Q: The target is L-rhamnose mutarotase from Pseudomonadota, or possibly one domain of it: MTHRHCFALDLIDQSQAVEAYEAWHRPGKTPAEVITFFRNQGVEDLQIFRAGNRLFMILDLCDEVSAEDFANAGNGAGVMKAWEDKMSAYQQPIVFGSVASQTPSQSWVVMSELFNFKGHL

The starting binder is a nanobody: QVQLVETGGGLVQTGGSLRLSCKASGRTSSVHAMGWFRQAPGKERDFVAKIILEIGITTYADSVKGRFTISRDNASNMVYLLMNNLKPEDTAVYYCAAGKKAYYDNIGESAFDYWGQGTQVTVSS

Predicted complex (target, then binder):
């Protein structure tokens, strides 16, 4: 059994950032130690989708691991910090609101589930 | 764990040009953005320019757009600031800065983890 978590984030809306970010996430290009970290922390699956400069991540964690447990383990792992620092070169915070920027959110923004079909069965 | 050394400051006439250089040493693989700030006497440090090292994307303060150009040479761990059409109001101590996170829109001092000692630029009338 897994629990699904969804996150949003933006890339810098320029082709060199989008292309480089995609290149780092092709099979075999993400550092093996990052992949090993995911396996060791109870990640059952992790997918990242892109539309324009908007990213959408689906993270499936095993039942024993909360999103907070996963985040705390990442904060304590130098490999994940180095990876996240490198990825920040291609990313920008999602800006909420129209003209006036709010305080930038953290890197990945947690998404609220609005509709779940199985909950209506 | 990252040291930054600025060079290229000096005295120049209004309308003149200078090129500042910043050499990064130490754990430079942990640095993903570099930039320049300047501080005139009695004023706070102001943002001048930033570059994202991996992809070369730049950001400039409005007061220097079109006159200043930031560039990098990642192989030598160097960042440059070419300053053209200098004005007396450009007179300041110029500081190189480096950040572990690149944060495209963040141009504040808090976005940068390492700072150089500064180099004086003086623009005479």
């Amino acid at each position: 059994m897994t629990h699904r978590h969804c996150f949003a984030l933006d890339l810098i809306d320029q082709s060199q950032a989008v292309e480089a970010y995609e290149a780092w996430h092709r099979p075999g290009k993400t550092p093996a130690e990052v992949i090993t970290f995911f396996r060791n922390q109870g990640v059952e699956d992790l997918q990242i989708f892109r539309a324009g400069n908007r990213l959408f991540m689906i993270l499936d964690l095993c039942d024993e691991v909360s999103a907070e447990d996963f985040a705390n383990a990442g904060n304590g792992a130098g490999v994940m910090k180095a990876w996240e620092d490198k990825m920040s070169a291609y990313q920008q915070p999602i800006v909420f609101g129209s003209v006036a920027s709010q305080t930038p959110s953290q890197s990945w923004v947690v998404m609220s589930e609005l509709f779940n079909f199985k909950g209506h069965l | 764990q990252v040291q930054l050394v600025e060079t290229g400051g000096g005295l120049v006439q209004t309308g003149g040009s200078l090129r500042l250089s910043c050499k990064a040493s130490g754990r430079t693989s942990s640095v993903h953005a570099m930039g320049w700030f300047r501080q005139a006497p009695g004023k706070e440090r102001d943002f001048v320019a930033k570059i994202i090292l991996e992809i070369g994307i730049t950001t400039y303060a409005d007061s220097v757009k079109g006159r200043f150009t930031i560039s990098r040479d990642n192989a030598s761990n160097m960042v440059y600031l070419l300053m053209n059409n200098l004005k007396p109001e450009d007179t300041a101590v110029y500081y190189c800065a480096a950040g572990k996170k690149a944060y495209y829109d963040n141009i504040g001092e808090s976005a940068f983890d390492y700072w150089g000692q500064g180099t004086q630029v003086t623009v005479s009338s």

With residues numbered sequentially along each chain, where do they meet?

A: The target presents helical residues, including Gln16, Ala17, Lys81, Asp85, Lys86 and Ser88 to Tyr90, and loop residues, including Ile12, Gln14, Gln91 to Pro93, Gln102 and Pro104. The binder uses all three CDR loops. Every structure and binding outcome here is computed, not measured. Each mutant is built on and compared with the reference, the best design so far.

Q: Binder Asp105, in CDR3, grazes target Gln92. Would D105A be a step backward?

A: Yes, predicted binding worsens, and no reliable pose emerges. Alanine lacks aspartate's polar group, which may matter more than the light contact suggests.

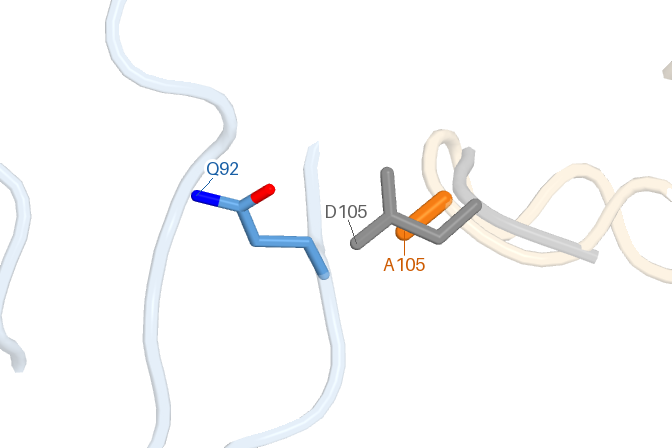
D105A beside target Gln92, with the old side chain gray, the new one orange and target residues blue. In every panel, a dashed line is a polar contact in that particular model; the description keeps to bonds found in a majority of the models.

Q: Binder Ile57, in CDR2, rests on target Gln14 and Gln16, and binder Tyr104, in CDR3, on target Ile12. Do I57R and Y104T together improve, impair or maintain predicted binding?

A: They are expected to impair it greatly. The binder's placement becomes uncertain. Both substitutions trade nonpolar surface for more polar groups, and either could be responsible.

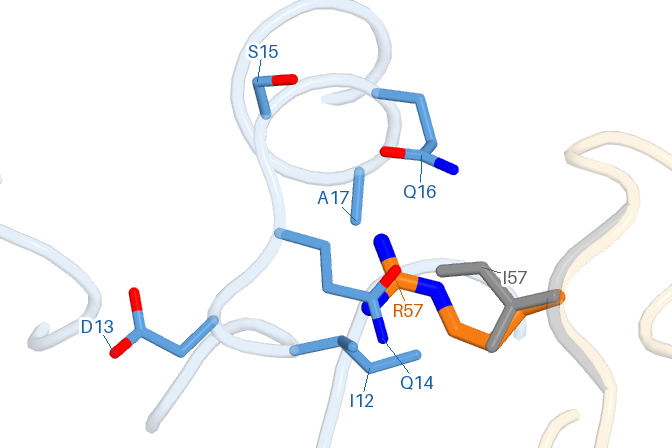
I57R overlaid on the reference pose, near target Ile12 to Ala17.

Q: Y104W alone enlarges the ring against target Ile12. Is this mutant predicted to bind more weakly or more strongly than the reference?

A: More weakly, as modelled, with no dependable pose. Tryptophan may be too bulky for this spot.

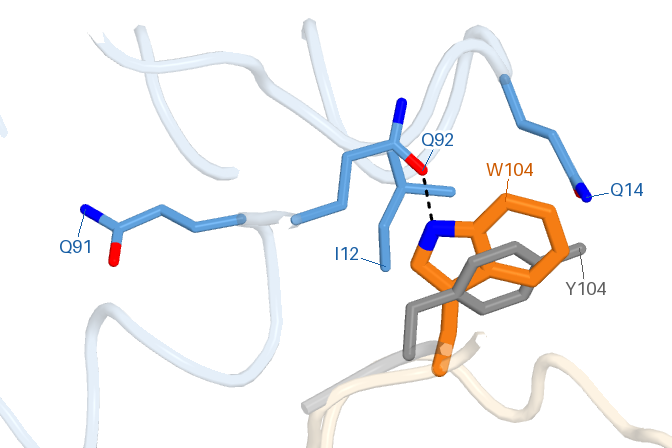
Y104W with target Ile12, Gln14, Gln91 and Gln92.

Q: Binder Ile57 lies against target Gln14 and Gln16, while binder Gly108, in CDR3, has no stable contact. Is complex formation favored or disfavored by I57Y with G108R?

A: Strongly favored in the prediction, so this becomes the reference. Tyr57 and binder Ile55 now pack on target Ile12, and binder Tyr104 reaches target Pro93, though binder Ala102 leaves target Ala89. Arg108 finds no lasting partner. Better covering of the hydrophobic Ile12 is a plausible explanation, but neither substitution is tested alone.

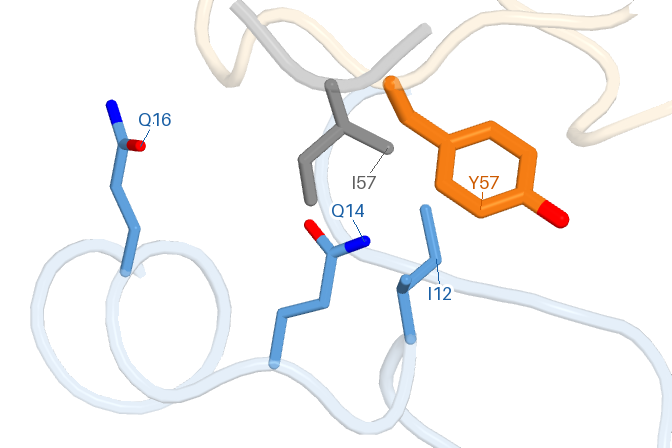
I57Y with target Ile12, Gln14 and Gln16.

Q: Binder Tyr104 now sits against target Ile12, Gln92 and Pro93. What's the likely effect of Y104E?

A: A large predicted loss, with no convincing pose. A carboxylate is probably costly to bury beside isoleucine and proline.

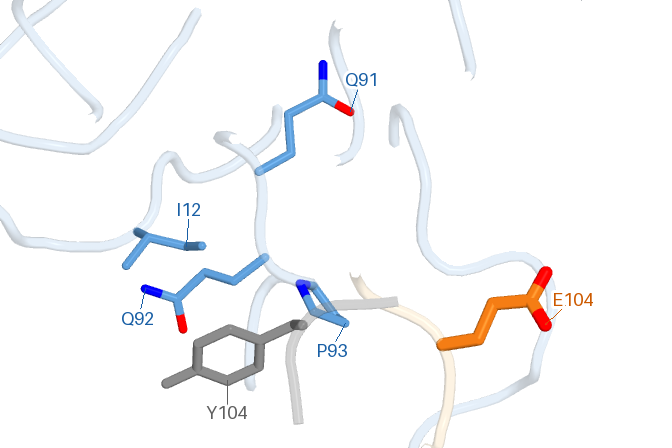
Y104E overlaid on the reference pose, with target Ile12 and Gln91 to Pro93.

Q: Binder Glu54, in CDR2, has a backbone hydrogen bond with target Gln16 and packs on Ala89 and Tyr90. Would E54T, plus Y104F at the Ile12 patch, set the binder back?

A: Yes, predicted binding falls sharply and the pose is unresolved. Threonine shortens the reach toward the helix and phenylalanine drops a hydroxyl, but their effects cannot be separated.

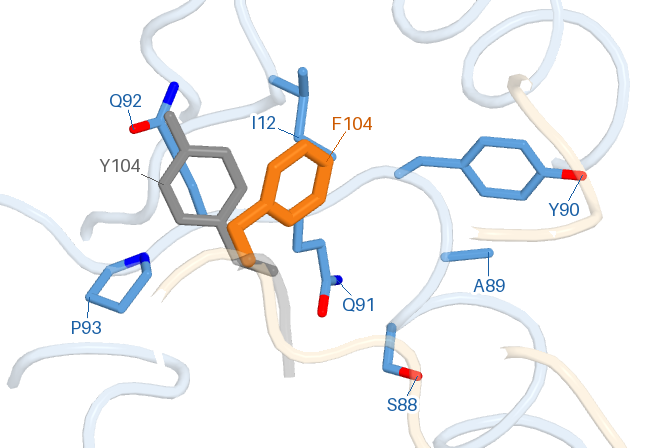
Y104F overlaid on the reference pose, with target Ile12 and Ser88 to Pro93.

Q: Binder Tyr57 packs on target Ile12. Is Y57W expected to improve, impair or maintain binding?

A: It is predicted to impair it. Trp57 keeps Ile12, and both it and binder Ile55 pick up target Gln14. The contacts do not explain the loss; touching more of the target need not mean fitting better.

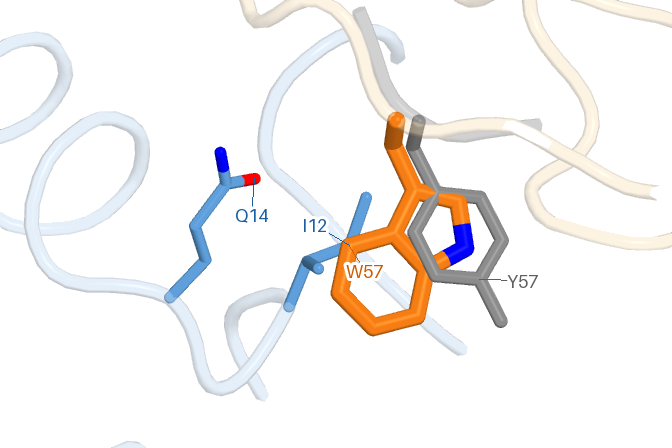
Y57W with target Ile12 and Gln14.

Q: Binder Lys100, in CDR3, only brushes target Asp85, and binder Tyr104 covers target Ile12, Gln92 and Pro93. Is the mutant with K100L and Y104M expected to bind more weakly or more strongly?

A: Much more weakly, the prediction says, and no pose is trustworthy. Leucine may suit its charged surroundings poorly, or flexible methionine may be a poor stand-in for the ring.

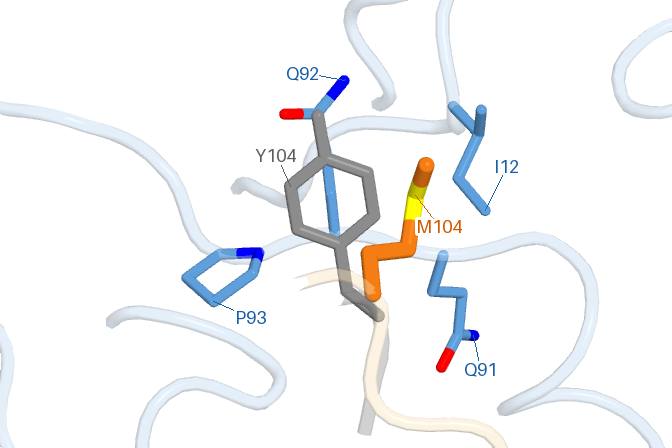
Y104M overlaid on the reference pose, with target Ile12 and Gln91 to Pro93.

Q: Is the complex favored or disfavored by K100E alone, reversing the charge that skims target Asp85?

A: Favored, as modelled, and this is the new reference. Glu100 forms a salt bridge with target Lys81, which the starting lysine faced with a like charge. That attraction apparently outweighs having Asp85 nearby.

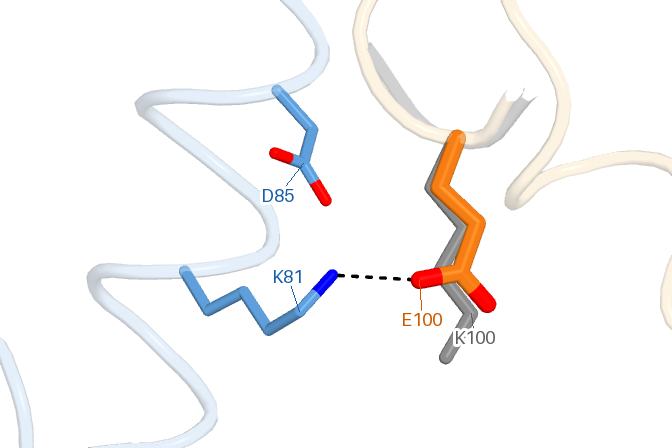
K100E with target Lys81 and Asp85.

Q: Binder Tyr104 still leans on target Ile12, Gln92 and Pro93, and binder Arg108 has no steady partner. What should Y104G with R108L do?

A: They give a predicted gain, and both carry forward. Gly104 only skims that patch, while Leu108 packs on target Gln102. Binder Asp105 now packs on target Gln92 and hydrogen-bonds to it, including through the backbone. Binder Glu54 loses target Tyr90, and binder Ile55 loses target Ala17. Glycine may let CDR3 settle against Gln92, though the leucine could account for some or all of the gain.

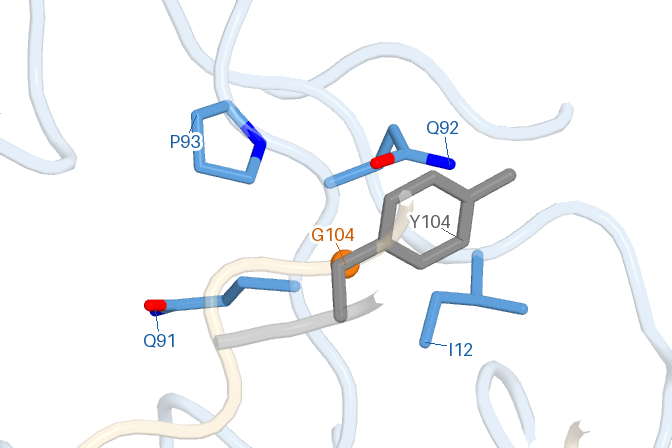
Y104G with target Ile12 and Gln91 to Pro93.

Q: Binder Glu100 pairs with target Lys81, and binder Asn106, in CDR3, lightly touches target Gln102 and Pro104. Would E100R with N106D be a step backward?

A: Yes, modelled binding worsens. Arg100 puts a positive charge beside Lys81, and binder Lys101 loses its packing on target Asp85 and Ser88. Asp106 packs on target Pro104, and binder Tyr103 gains contacts with target Ser88 and Ser107. Trading a salt bridge for repulsion is the likely cost, consistent with K100E, although N106D may contribute.

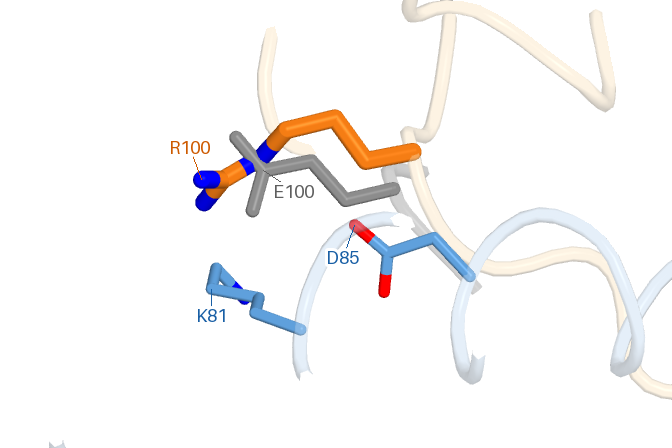
E100R with target Lys81 and Asp85.

Q: Binder Ala102, in CDR3, makes a backbone hydrogen bond with target Ser88. Does A102E improve, impair or maintain computed binding?

A: It is expected to impair it severely, leaving no credible pose. With the backbone so close to the helix, there may be no room for a long, charged side chain.

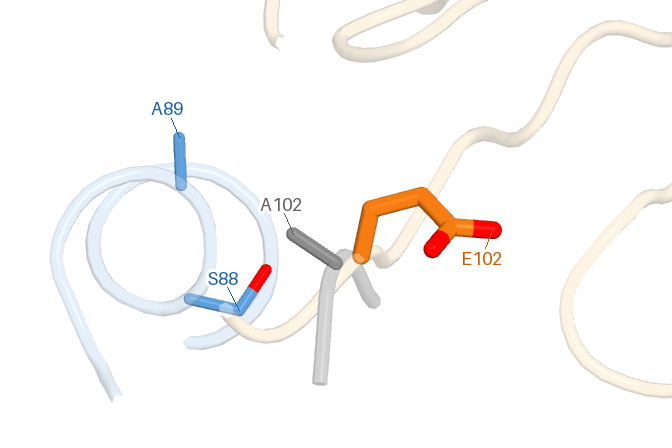
A102E with target Ser88 and Ala89.

Q: In CDR3, binder Lys101 forms a salt bridge with target Asp85 and packs on it and Ser88, while binder Ala111 grazes target Pro104. With K101D and A111R, is the nanobody predicted to bind more weakly or more strongly?

A: Far more weakly, by prediction, with no settled placement. Aspartate would turn the attraction to Asp85 into repulsion, a likely cause, though the arginine cannot be cleared.

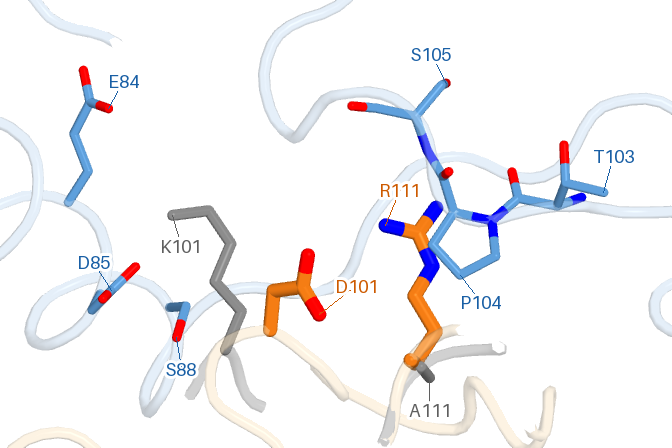
K101D and A111R overlaid on the reference pose, with target Glu84, Asp85, Ser88 and Thr103 to Ser105.

Q: Binder Gly104 makes glancing contact with target Ile12 and Gln91 to Pro93. Does G104P favor or disfavor the complex?

A: It is predicted to disfavor it. The proline packs on Ile12, and other binder residues gain packing on target Ser88 to Tyr90. However, binder Asp105 loses its backbone hydrogen bond with Gln92, and binder Lys101 its packing on Asp85 and Ser88. Proline's rigid backbone probably reshapes the loop.

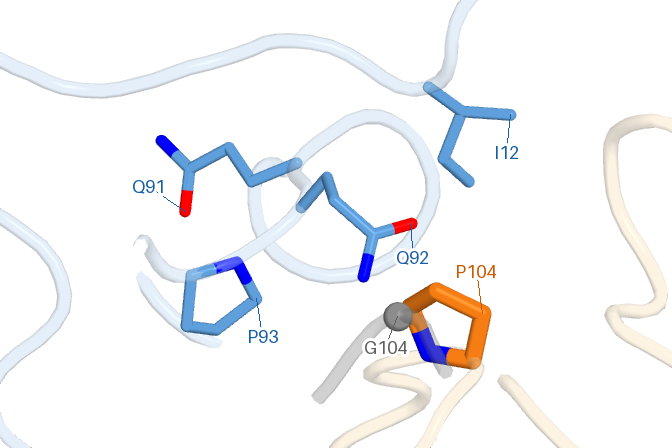
G104P with target Ile12 and Gln91 to Pro93.

Q: Binder Tyr57 rests on target Ile12 and Gln14, with binder Gly104 just touching the Ile12 patch. What's the likely effect of Y57L with G104V?

A: A large computed loss. Leu57 keeps only Ile12. Val104 packs on Ile12 and Gln92 and makes a backbone hydrogen bond with target Gln106, and packing returns on target Ala17, Ala89 and Tyr90. But binder Asp105 loses its hydrogen bonds to Gln92, and binder Tyr103 leaves target Pro104. As with proline, filling position 104 seems to disturb Asp105, though losing the ring at 57 may also count.

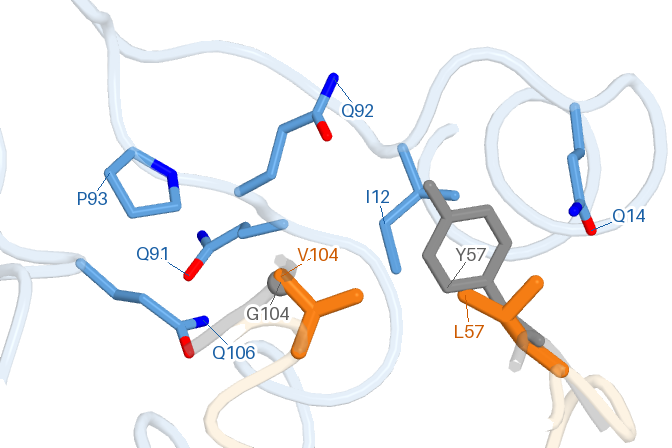
G104V and Y57L with target Ile12, Gln14, Gln91 to Pro93 and Gln106.

Q: Binder Ala111 is in faint contact with target Pro104. Would A111M be a step backward?

A: No, predicted binding more or less stands still, and the reference stays. Met111 makes no persistent contact. Binder Tyr103 gains packing and a backbone hydrogen bond with target Ser88, while binder Lys101 loses packing there and on Asp85 and nears target Lys81. These shifts may cancel out.

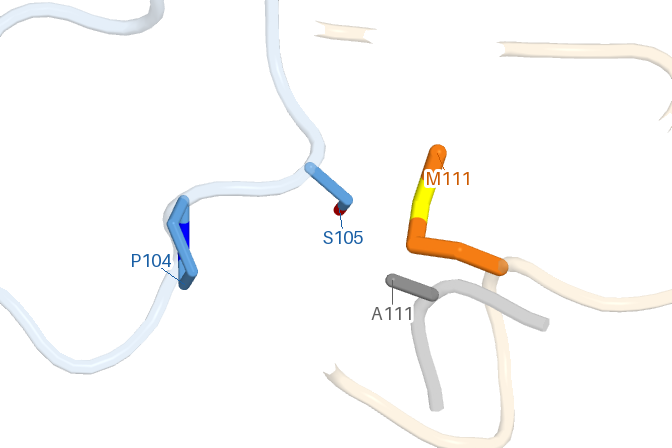
A111M with target Pro104 and Ser105.

Q: Which design comes out best overall?

A: The one carrying I57Y, K100E, Y104G and G108L relative to the start. It is predicted to bind far better than the starting nanobody, with a confidently modelled interface: QVQLVETGGGLVQTGGSLRLSCKASGRTSSVHAMGWFRQAPGKERDFVAKIILEIGYTTYADSVKGRFTISRDNASNMVYLLMNNLKPEDTAVYYCAAGEKAYGDNILESAFDYWGQGTQVTVSS

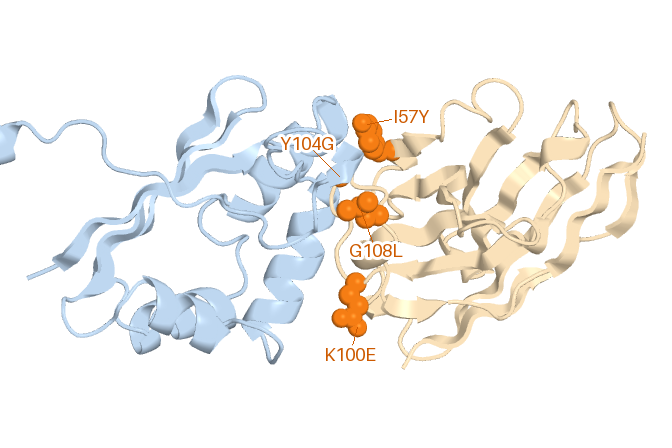
The final complex, with the target pale blue, the binder pale orange and side chains that differ from the start as orange spheres.

Q: What does this target want from a binder?

A: The predictions favor matched charges along the helix: an acid at binder position 100 for target Lys81, and lysine at 101 for target Asp85. Next to them, a small residue at 102 suits the backbone hydrogen bond with target Ser88.

In the target's loops, they favor binder Tyr57 and Ile55 covering Ile12, and binder Asp105 hydrogen-bonding to Gln92. Glycine at 104 and leucine at 108, the latter against target Gln102, are favored as a pair. Binder His32 on target Asp85 and Lys86, binder Ile52 and Glu54 on target Ala89, and binder Tyr103 on target Pro104 complete the interface, though none is tested alone.

They argue against a positive charge at binder position 100, acids at 101, 102 or 104, tryptophan at 57 or 104, and alanine at 105. Extra packing is not favored when it comes at the expense of the hydrogen bonds to target Gln92.